# Reading an antibody interface on phosphoribosylpyrophosphate synthetase

## The two chains and the site

The target is phosphoribosylpyrophosphate synthetase from Owenweeksia hongkongensis, possibly one domain of it. The binder is an antibody Fv, made of VH and VL.

Target sequence: MDNQYGTLSEATNALQKKGYELDFTFKPEAIVCKAINKTYEPEDFHIDEFHRFEGMSNPDDMSVVYAVTTIDGNKGMLIDAYGAYSSLSQKMAQKIRMH

Starting binder: VH: EVQLVESGGGLVQPGGSLRLSCEASEITISKYYMNWVRQAPGKGLEWVSIILDTGNTYYADSVKGRFTISRDNSKNTMYLQMNSLRAEDTAVYYCARGTPYIPFDFWGQGTLVTVSS VL: QSVLTQPPSVSAAPGQKVTISCSGSSSNIGLMFPSWYQQLPGTAPKLLIYDGDDRASGIPDRFSGSKSGTSATLGITGLQTGDEADYYCGTVDVDRVQWVFGGGTKLTVL

In silico complex, binder last:
Amino acid sequence: MDNQYGTLSEATNALQKKGYELDFTFKPEAIVCKAINKTYEPEDFHIDEFHRFEGMSNPDDMSVVYAVTTIDGNKGMLIDAYGAYSSLSQKMAQKIRMH
Amino acid sequence: EVQLVESGGGLVQPGGSLRLSCEASEITISKYYMNWVRQAPGKGLEWVSIILDTGNTYYADSVKGRFTISRDNSKNTMYLQMNSLRAEDTAVYYCARGTPYIPFDFWGQGTLVTVSS
Amino acid sequence: QSVLTQPPSVSAAPGQKVTISCSGSSSNIGLMFPSWYQQLPGTAPKLLIYDGDDRASGIPDRFSGSKSGTSATLGITGLQTGDEADYYCGTVDVDRVQWVFGGGTKLTVL
């Protein structure tokens, strides 16, 4: 997806209105939602859309929000504001890059 | 045990330059996020700069254009080159390690930079 | 002015409980889980809490963290005189793509 929003915060507001209300965080081999105490491996979720934004100082530094749906039907957002990809497992990195 | 040791602080006049060093032991700094954080006397913490494991760098707006973070992997040492120093840059400068998952999980003891006539 | 707002000071007696607040915005605490740092007098800061509520190694369970909306809270129970320190919250601001700290809170144990 091309970036249609001025800021990452504007994109997250729009995604919340589309039903992506949970907050996911990265782990090296999975994503976690603390609010529902669930962990999802790469096979257990998919990325429906994403929005990328250039960093203020360096155009190679991108912040990204991913809209995620899990196999059990939970919808939420996964944010990479600061280069989490460098420490992801191979499966996680491939999952994120395929989009 | 992991240690981070800062050095290179001192007294300098406004407009001058200093280079700070942070030498690490028991870790390989190129595998981590390495930060500079400063604290003016009697004030709070202010993030200054980071170098990622990828080599990408970021700076606080207050130092952008004047400070440069770098590392020498063969010496396991991070640097902060500080140019065009101002009185507002007077602070204890800490180096600190992090990862994307656990920020600032290890800190050095700091080195004092005083910018004064 | 700090991007994250903390009360300048709090105080309580030994054995009691205290909370320290950290108010942010939708671009930081609203989207990212914060961390908390303790700075004892004359020392470097130390990580207490990361990822909102996870304790760092060696931190006793009388230290706790939580977040609600755009605010975060550090809780300390069973106060000891050794807890007298400055406490800082911190997180990433996703629109700035920069780390931000709160202004700090001085805890006095009377």
């Amino acid at each position: 997806m091309d970036n249609q929003y001025g800021t990452l915060s504007e994109a997250t507001n729009a995604l919340q209105k589309k039903g992506y209300e949970l907050d996911f965080t990265f782990k090296p081999e999975a994503i976690v939602c603390k609010a529902i105490n669930k962990t999802y491996e790469p096979e257990d979720f998919h990325i429906d859309e994403f929005h990328r934004f250039e960093g203020m100082s360096n155009p190679d530094d991108m912040s990204v929000v991913y809209a995620v749906t899990t196999i059990d039907g939970n919808k939420g957002m996964l944010i990479d504001a600061y280069g989490a990809y460098s420490s992801l497992s191979q499966k996680m990195a491939q999952k994120i890059r395929m989009h | 045990e992991v240690q981070l040791v800062e050095s290179g602080g001192g007294l300098v006049q406004p407009g001058g330059s200093l280079r700070l060093s942070c030498e690490a032991s028991e870790i390989t700094i190129s595998k981590y996020y390495m930060n500079w954080v400063r604290q003016a006397p009697g004030k709070g913490l202010e993030w200054v700069s980071i170098i990622l494991d990828t080599g990408n760098t970021y700076y606080a707006d207050s130092v952008k254009g004047r400070f440069t973070i770098s590392r020498d992997n063969s010496k396991n040492t991070m640097y902060l080159q500080m140019n065009s120093l101002r009185a507002e840059d007077t602070a204890v400068y800490y180096c600190a390690r992090g990862t994307p998952y656990i920020p600032f999980d290890f800190w050095g003891q700091g080195t004092l930079v005083t910018v004064s006539s | 002015q700090s991007v994250l707002t903390q009360p300048p000071s709090v105080s309580a007696a030994p054995g009691q409980k205290v909370t320290i607040s950290c108010s942010g915005s939708s671009s930081n605490i609203g989207l990212m889980f914060p961390s908390w740092y303790q700075q004892l007098p004359g020392t470097a800061p130390k990580l207490l809490i990361y990822d909102g509520d996870d304790r760092a190694s060696g931190i006793p369970d009388r230290f706790s963290g939580s977040k609600s909306g755009t605010s975060a809270t550090l809780g300390i129970t069973g106060l000891q005189t050794g807890d007298e320190a400055d406490y800082y919250c911190g997180t990433v601001d996703v629109d700035r793509v920069q780390w931000v700290f709160g202004g700090g809170t001085k805890l006095t144990v009377l």

Every structure and every binding effect described here is computed, not measured. Residues are numbered sequentially along each chain.

The site mixes greasy and charged features. The target offers nonpolar or aromatic surface at Leu8, Phe26, Ile79, Tyr82 and Leu88, positive charge at Lys27 and Lys34, and negative charge at Asp23, Asp61 and Asp80. Each trial changes the incumbent, the best design so far. Try to answer each question before reading on.

## CDR-H3 of VH

Trial 1. Does VH P100K/Y101F strengthen how the binder is predicted to hold the target?

Result: Yes, predicted binding is stronger, and this design becomes the incumbent. VH Pro100 packed on the target's Ala84 and Ser87. Lys100 instead packs on Phe26 and Leu88, forms a salt bridge with Asp80 and hydrogen-bonds to the backbone of Ala84. VH Phe101 keeps Tyr101's contacts with Phe26, Lys27, Pro28 and Ser87 and adds Leu88. The new pairing of opposite charges probably helps, but the two mutations are not separated.

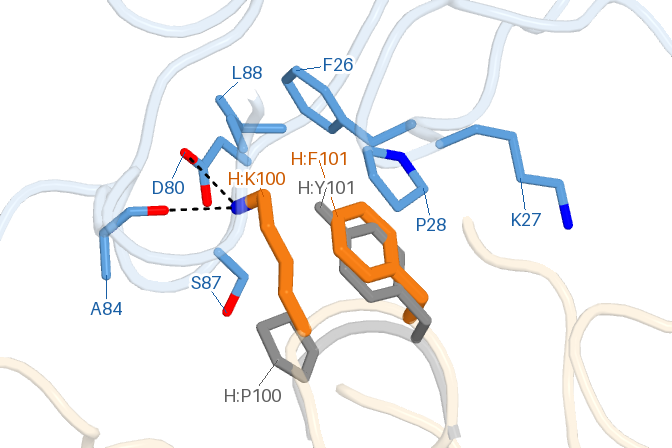
VH P100K and Y101F, old side chains gray and new ones orange, near the target's Phe26, Asp80, Ala84 and Leu88 in blue. These views use one predicted model apiece and draw its polar contacts as dashes; a bond that most other predictions lack is treated as absent in the text.

## CDR-L3 and CDR-L2 of VL

Trial 2. Is the VL V94R variant a predicted improvement over the incumbent?

Result: No, it's a large predicted step backward, and the incumbent stays. VL Val94 packs on the target's Leu8. The model finds no reliable placement for Arg94, so contacts cannot explain the drop. A plausible reason is that a long, charged side chain suits this nonpolar spot poorly.

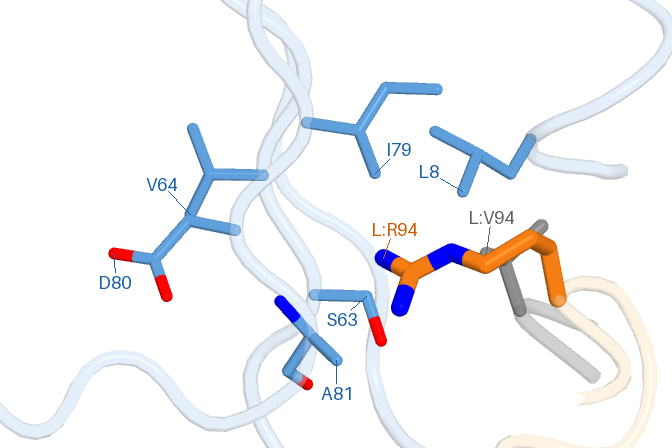
VL V94R near the target's Leu8, Ile79 and Asp80.

Trial 3. Would VL D95L tend to improve or spoil predicted binding?

Result: It seems to do neither; the prediction is about level, and the incumbent stays. VL Asp95 touches the target's Thr7 and hydrogen-bonds to Ser9 and to the backbone of Leu8 and Ser9. Leu95 gives these up, packs on Leu8 and Met56, and shares a backbone-to-backbone hydrogen bond with Met56. The new nonpolar contacts may offset the lost polar ones.

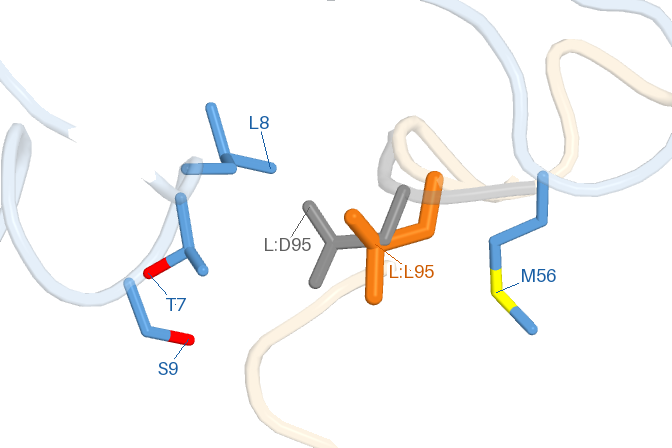
VL D95L near the target's Thr7, Leu8, Ser9 and Met56.

Trial 4. Does VL D51Y/D95T bring about stronger predicted binding than the incumbent's?

Result: No, predicted binding weakens greatly, and the incumbent stays. VL Asp51 forms salt bridges with the target's Lys27 and Lys34, while Asp95 bonds around Ser9. Neither replacement is placed reliably. Losing a negative charge beside two lysines may well hurt, but the pair cannot be split.

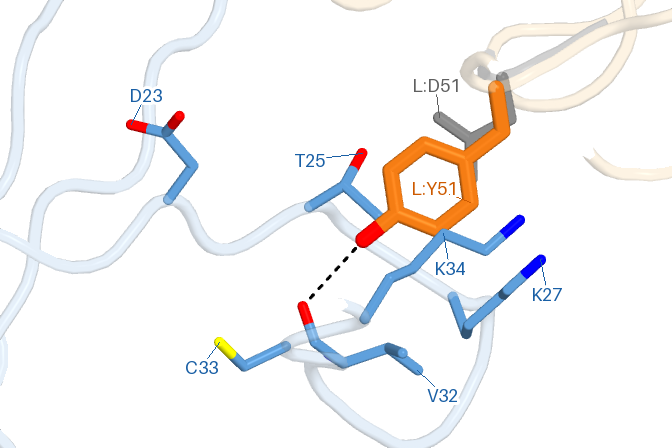
VL D51Y near the target's Lys27 and Lys34.

## CDR-H2, with CDR-H3 and CDR-L2 alongside

Trial 5. Is the variant with VH Y58R and VL G52S predicted to bind the target more tightly than the incumbent does?

Result: Yes, more tightly, and it becomes the incumbent. VH Tyr58 packs on the target's Asp61 and Tyr82 and hydrogen-bonds to the backbone of Tyr82. Arg58 keeps the packing, adds a salt bridge with Asp61, and hydrogen-bonds to the backbone of Met62 and Ala81 instead. VL Ser52 only grazes Lys34, where Gly52 had no steady contact. Some VL contacts disappear, including Asp51's salt bridge with Lys34. Arginine's charge opposite Asp61 is a likely contributor, though the mutations came together.

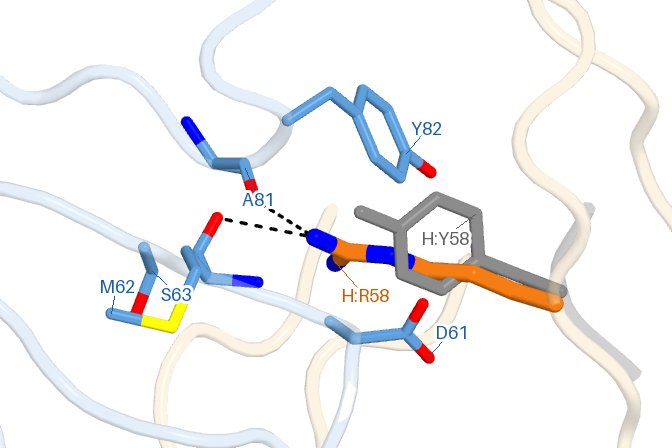
VH Y58R near the target's Asp61, Met62, Ala81 and Tyr82.

Trial 6. Does VH F101W strengthen the predicted hold on the target?

Result: No, predicted binding gets much weaker, and the incumbent stays. VH Trp101 touches the same five target residues as Phe101: Phe26, Lys27, Pro28, Ser87 and Leu88. Nearby, VH Lys100 loses its packing on Leu88, and VL Phe33 loses Lys34. These losses hardly account for so large a drop; perhaps the bulkier ring fits less comfortably.

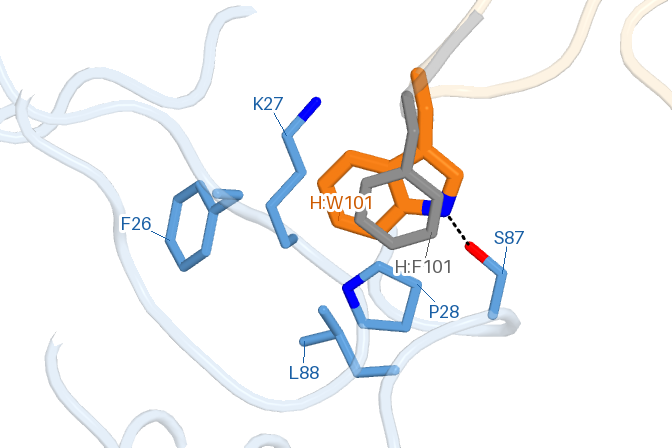
VH F101W near the target's Phe26, Lys27, Pro28, Ser87 and Leu88.

Trial 7. Is the variant with VH T57P and VL D53F a predicted improvement over the incumbent?

Result: No, it's a large predicted step backward, and the incumbent stays. VH Thr57 lightly touches the target's Asn58 and Asp61; Pro57 has no steady contact. VL Asp53 forms a salt bridge with Lys34, which Phe53 replaces with packing alone. Losing the charge pairing may matter, but the trial does not isolate it.

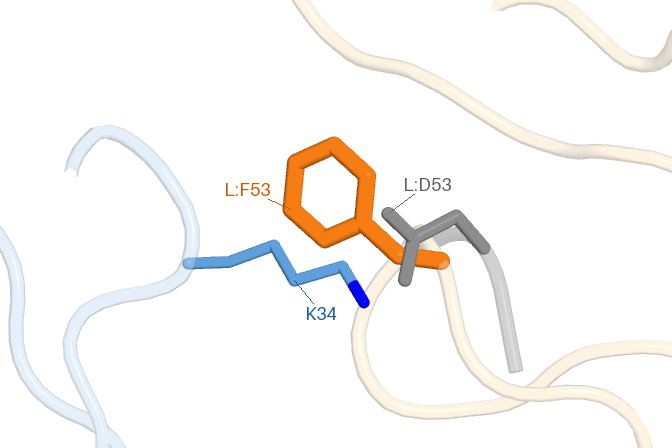
VL D53F near the target's Lys34.

## CDR-L1 of VL, and its partners across the site

Trial 8. Would VH L52I with VL I29L/F33Y tend to improve or spoil predicted binding?

Result: It tends to improve it, and this design becomes the incumbent. VL Phe33 packs on the target's Asp23, Phe24, Thr25 and Lys34. Tyr33 gives up Phe24 but hydrogen-bonds to the backbone of Asp23 and Lys34. VL Lys67, in the framework, also gains a salt bridge with Asp23. VH Ile52 still packs on Tyr82, as Leu52 did, and VL position 29 has no steady contact either way. Tyrosine's added polar group is the likeliest help, though not proven by this trio.

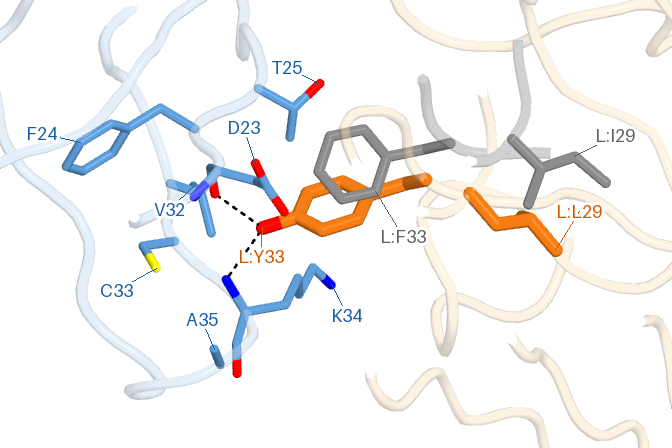
VL F33Y and I29L near the target's Asp23, Phe24, Thr25 and Lys34.

Trial 9. Does VH K100G with VL G30I bring about stronger predicted binding than the incumbent's?

Result: No, predicted binding weakens greatly, and the incumbent stays. VH Lys100 loses its salt bridge with the target's Asp80, its packing on Phe26 and Leu88, and its hydrogen bond to the backbone of Ala84. Gly100 merely grazes Ala84 and Ser87. VL Ile30 lightly touches Gln16 and Asp23, little more than Gly30 did. Glycine has no side chain to replace lysine's contacts, a probable cause, but the mutations are paired.

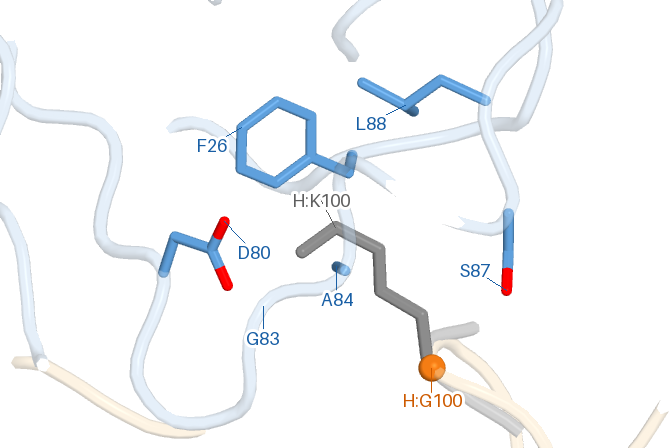
VH K100G near the target's Phe26, Asp80, Ala84 and Leu88.

Trial 10. Is the VL L31I variant predicted to bind the target more tightly than the incumbent does?

Result: No, about as tightly, and the incumbent stays. Both VL Leu31 and Ile31 pack on the target's Thr12 and Ile79. The two side chains are similar in size and equally nonpolar, which fits the level result.

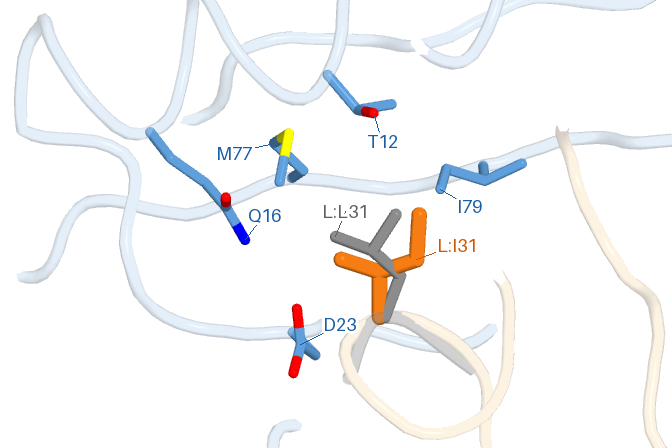
VL L31I near the target's Thr12 and Ile79.

Trial 11. Does VL L31T/D95N/Q98S strengthen the predicted hold on the target?

Result: No, predicted binding stays roughly where it was, and so does the incumbent. VL Thr31 has only light contacts, including Ile79. Asn95 keeps Asp95's hydrogen bond to Ser9, and Ser98 grazes Tyr82 as Gln98 did. New hydrogen bonds from VH to the backbone of Gly83 and Ser86 may compensate.

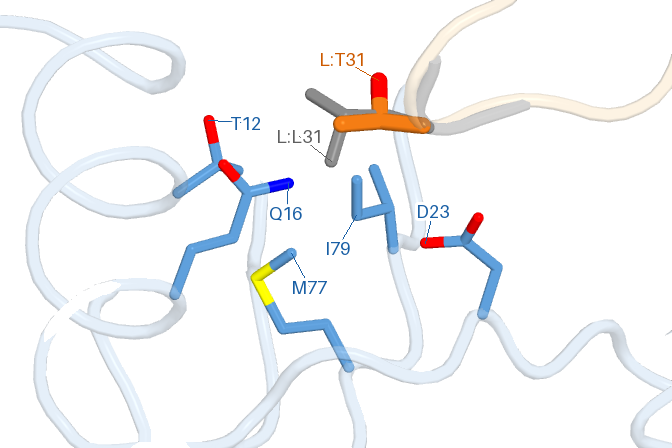
VL L31T near the target's Thr12, Gln16, Met77 and Ile79.

Trial 12. Is the variant with VH I52M and VL Y33F a predicted improvement over the incumbent?

Result: No, it's a large predicted step backward, and the incumbent stays. VL Phe33 loses Tyr33's hydrogen bonds to the backbone of the target's Asp23 and Lys34. VH Met52 still packs on Tyr82, but VH Tyr33 no longer does. The missing polar group probably contributes, though the partner mutation clouds the matter.

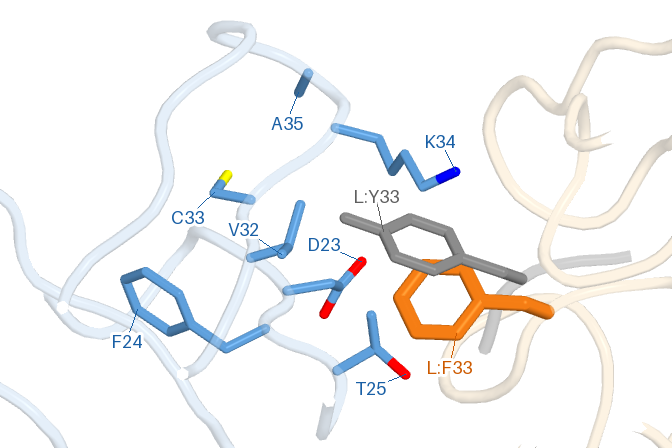
VL Y33F near the target's Asp23, Phe24, Thr25 and Lys34.

## The VH loops revisited

Trial 13. Would VH K100T tend to improve or spoil predicted binding?

Result: It tends to spoil it, and the incumbent stays. VH Thr100 only grazes the target's Ala84, losing Lys100's salt bridge with Asp80 and packing on Phe26 and Leu88. Threonine is shorter and uncharged, which likely explains the loss.

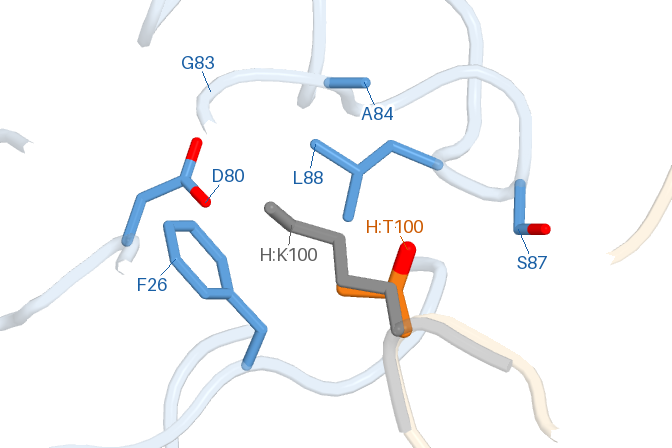
VH K100T near the target's Phe26, Asp80, Ala84 and Leu88.

Trial 14. Does VH I50L/T54N/R58I bring about stronger predicted binding than the incumbent's?

Result: No, predicted binding weakens, and the incumbent stays. VH Ile58 still packs on the target's Tyr82 but cannot form Arg58's salt bridge with Asp61. Leu50 packs on Tyr82 as Ile50 did, and Asn54 grazes Ala84 as Thr54 did. The lost charge is the clearest change, but three mutations came together.

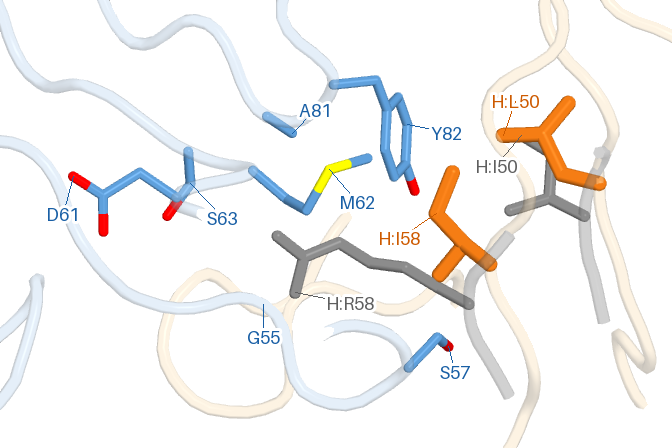
VH R58I and I50L near the target's Asp61 and Tyr82.

## CDR-L3 revisited

Trial 15. Is the VL D95A variant predicted to bind the target more tightly than the incumbent does?

Result: Yes, more tightly, and it becomes the incumbent. VL Asp95's hydrogen bond to the target's Ser9 is gone, and Ala95 only grazes that residue. VL Asp53 gains packing on Lys34. These contacts do not clearly explain the gain.

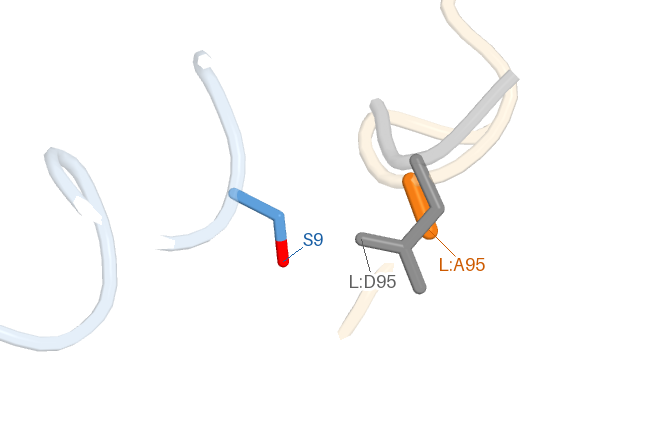
VL D95A near the target's Ser9.

## What this target wants from a binder

The design from trial 15 is the overall best, with predicted binding far stronger than the start's.

Final binder: VH: EVQLVESGGGLVQPGGSLRLSCEASEITISKYYMNWVRQAPGKGLEWVSIIIDTGNTRYADSVKGRFTISRDNSKNTMYLQMNSLRAEDTAVYYCARGTKFIPFDFWGQGTLVTVSS VL: QSVLTQPPSVSAAPGQKVTISCSGSSSNLGLMYPSWYQQLPGTAPKLLIYDSDDRASGIPDRFSGSKSGTSATLGITGLQTGDEADYYCGTVDVARVQWVFGGGTKLTVL

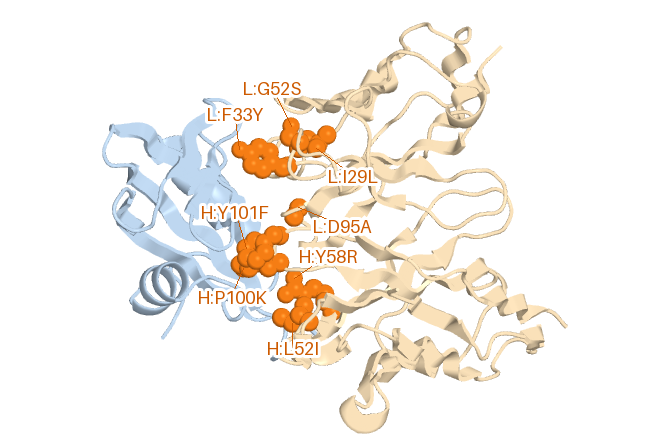
The whole final complex, target pale blue and binder pale orange, with side chains that differ from the start as orange spheres.

The predictions favor a lysine at VH 100, reaching the target's Asp80, Phe26 and Leu88; threonine alone there is worse. They favor phenylalanine over tryptophan at VH 101. At VH 58, arginine facing Asp61 looks best, though always tested with partners. Nonpolar side chains at VH 50 and 52 suit Tyr82.

On VL, tyrosine at 33 is favored over phenylalanine in both directions tried, again with partners. Acidic residues at 51, 53 and 54 suit Lys27 and Lys34; aromatic replacements at 51 and 53 came only in losing pairs. Position 94 wants a compact nonpolar side chain, not arginine. Position 31 accepts leucine or isoleucine, and position 95 does not need its acid: alanine does best there.

Above all, the predictions advise against giving up well-paired charges, putting charge on the greasy patch near Leu8, or assuming that a bigger ring holds better.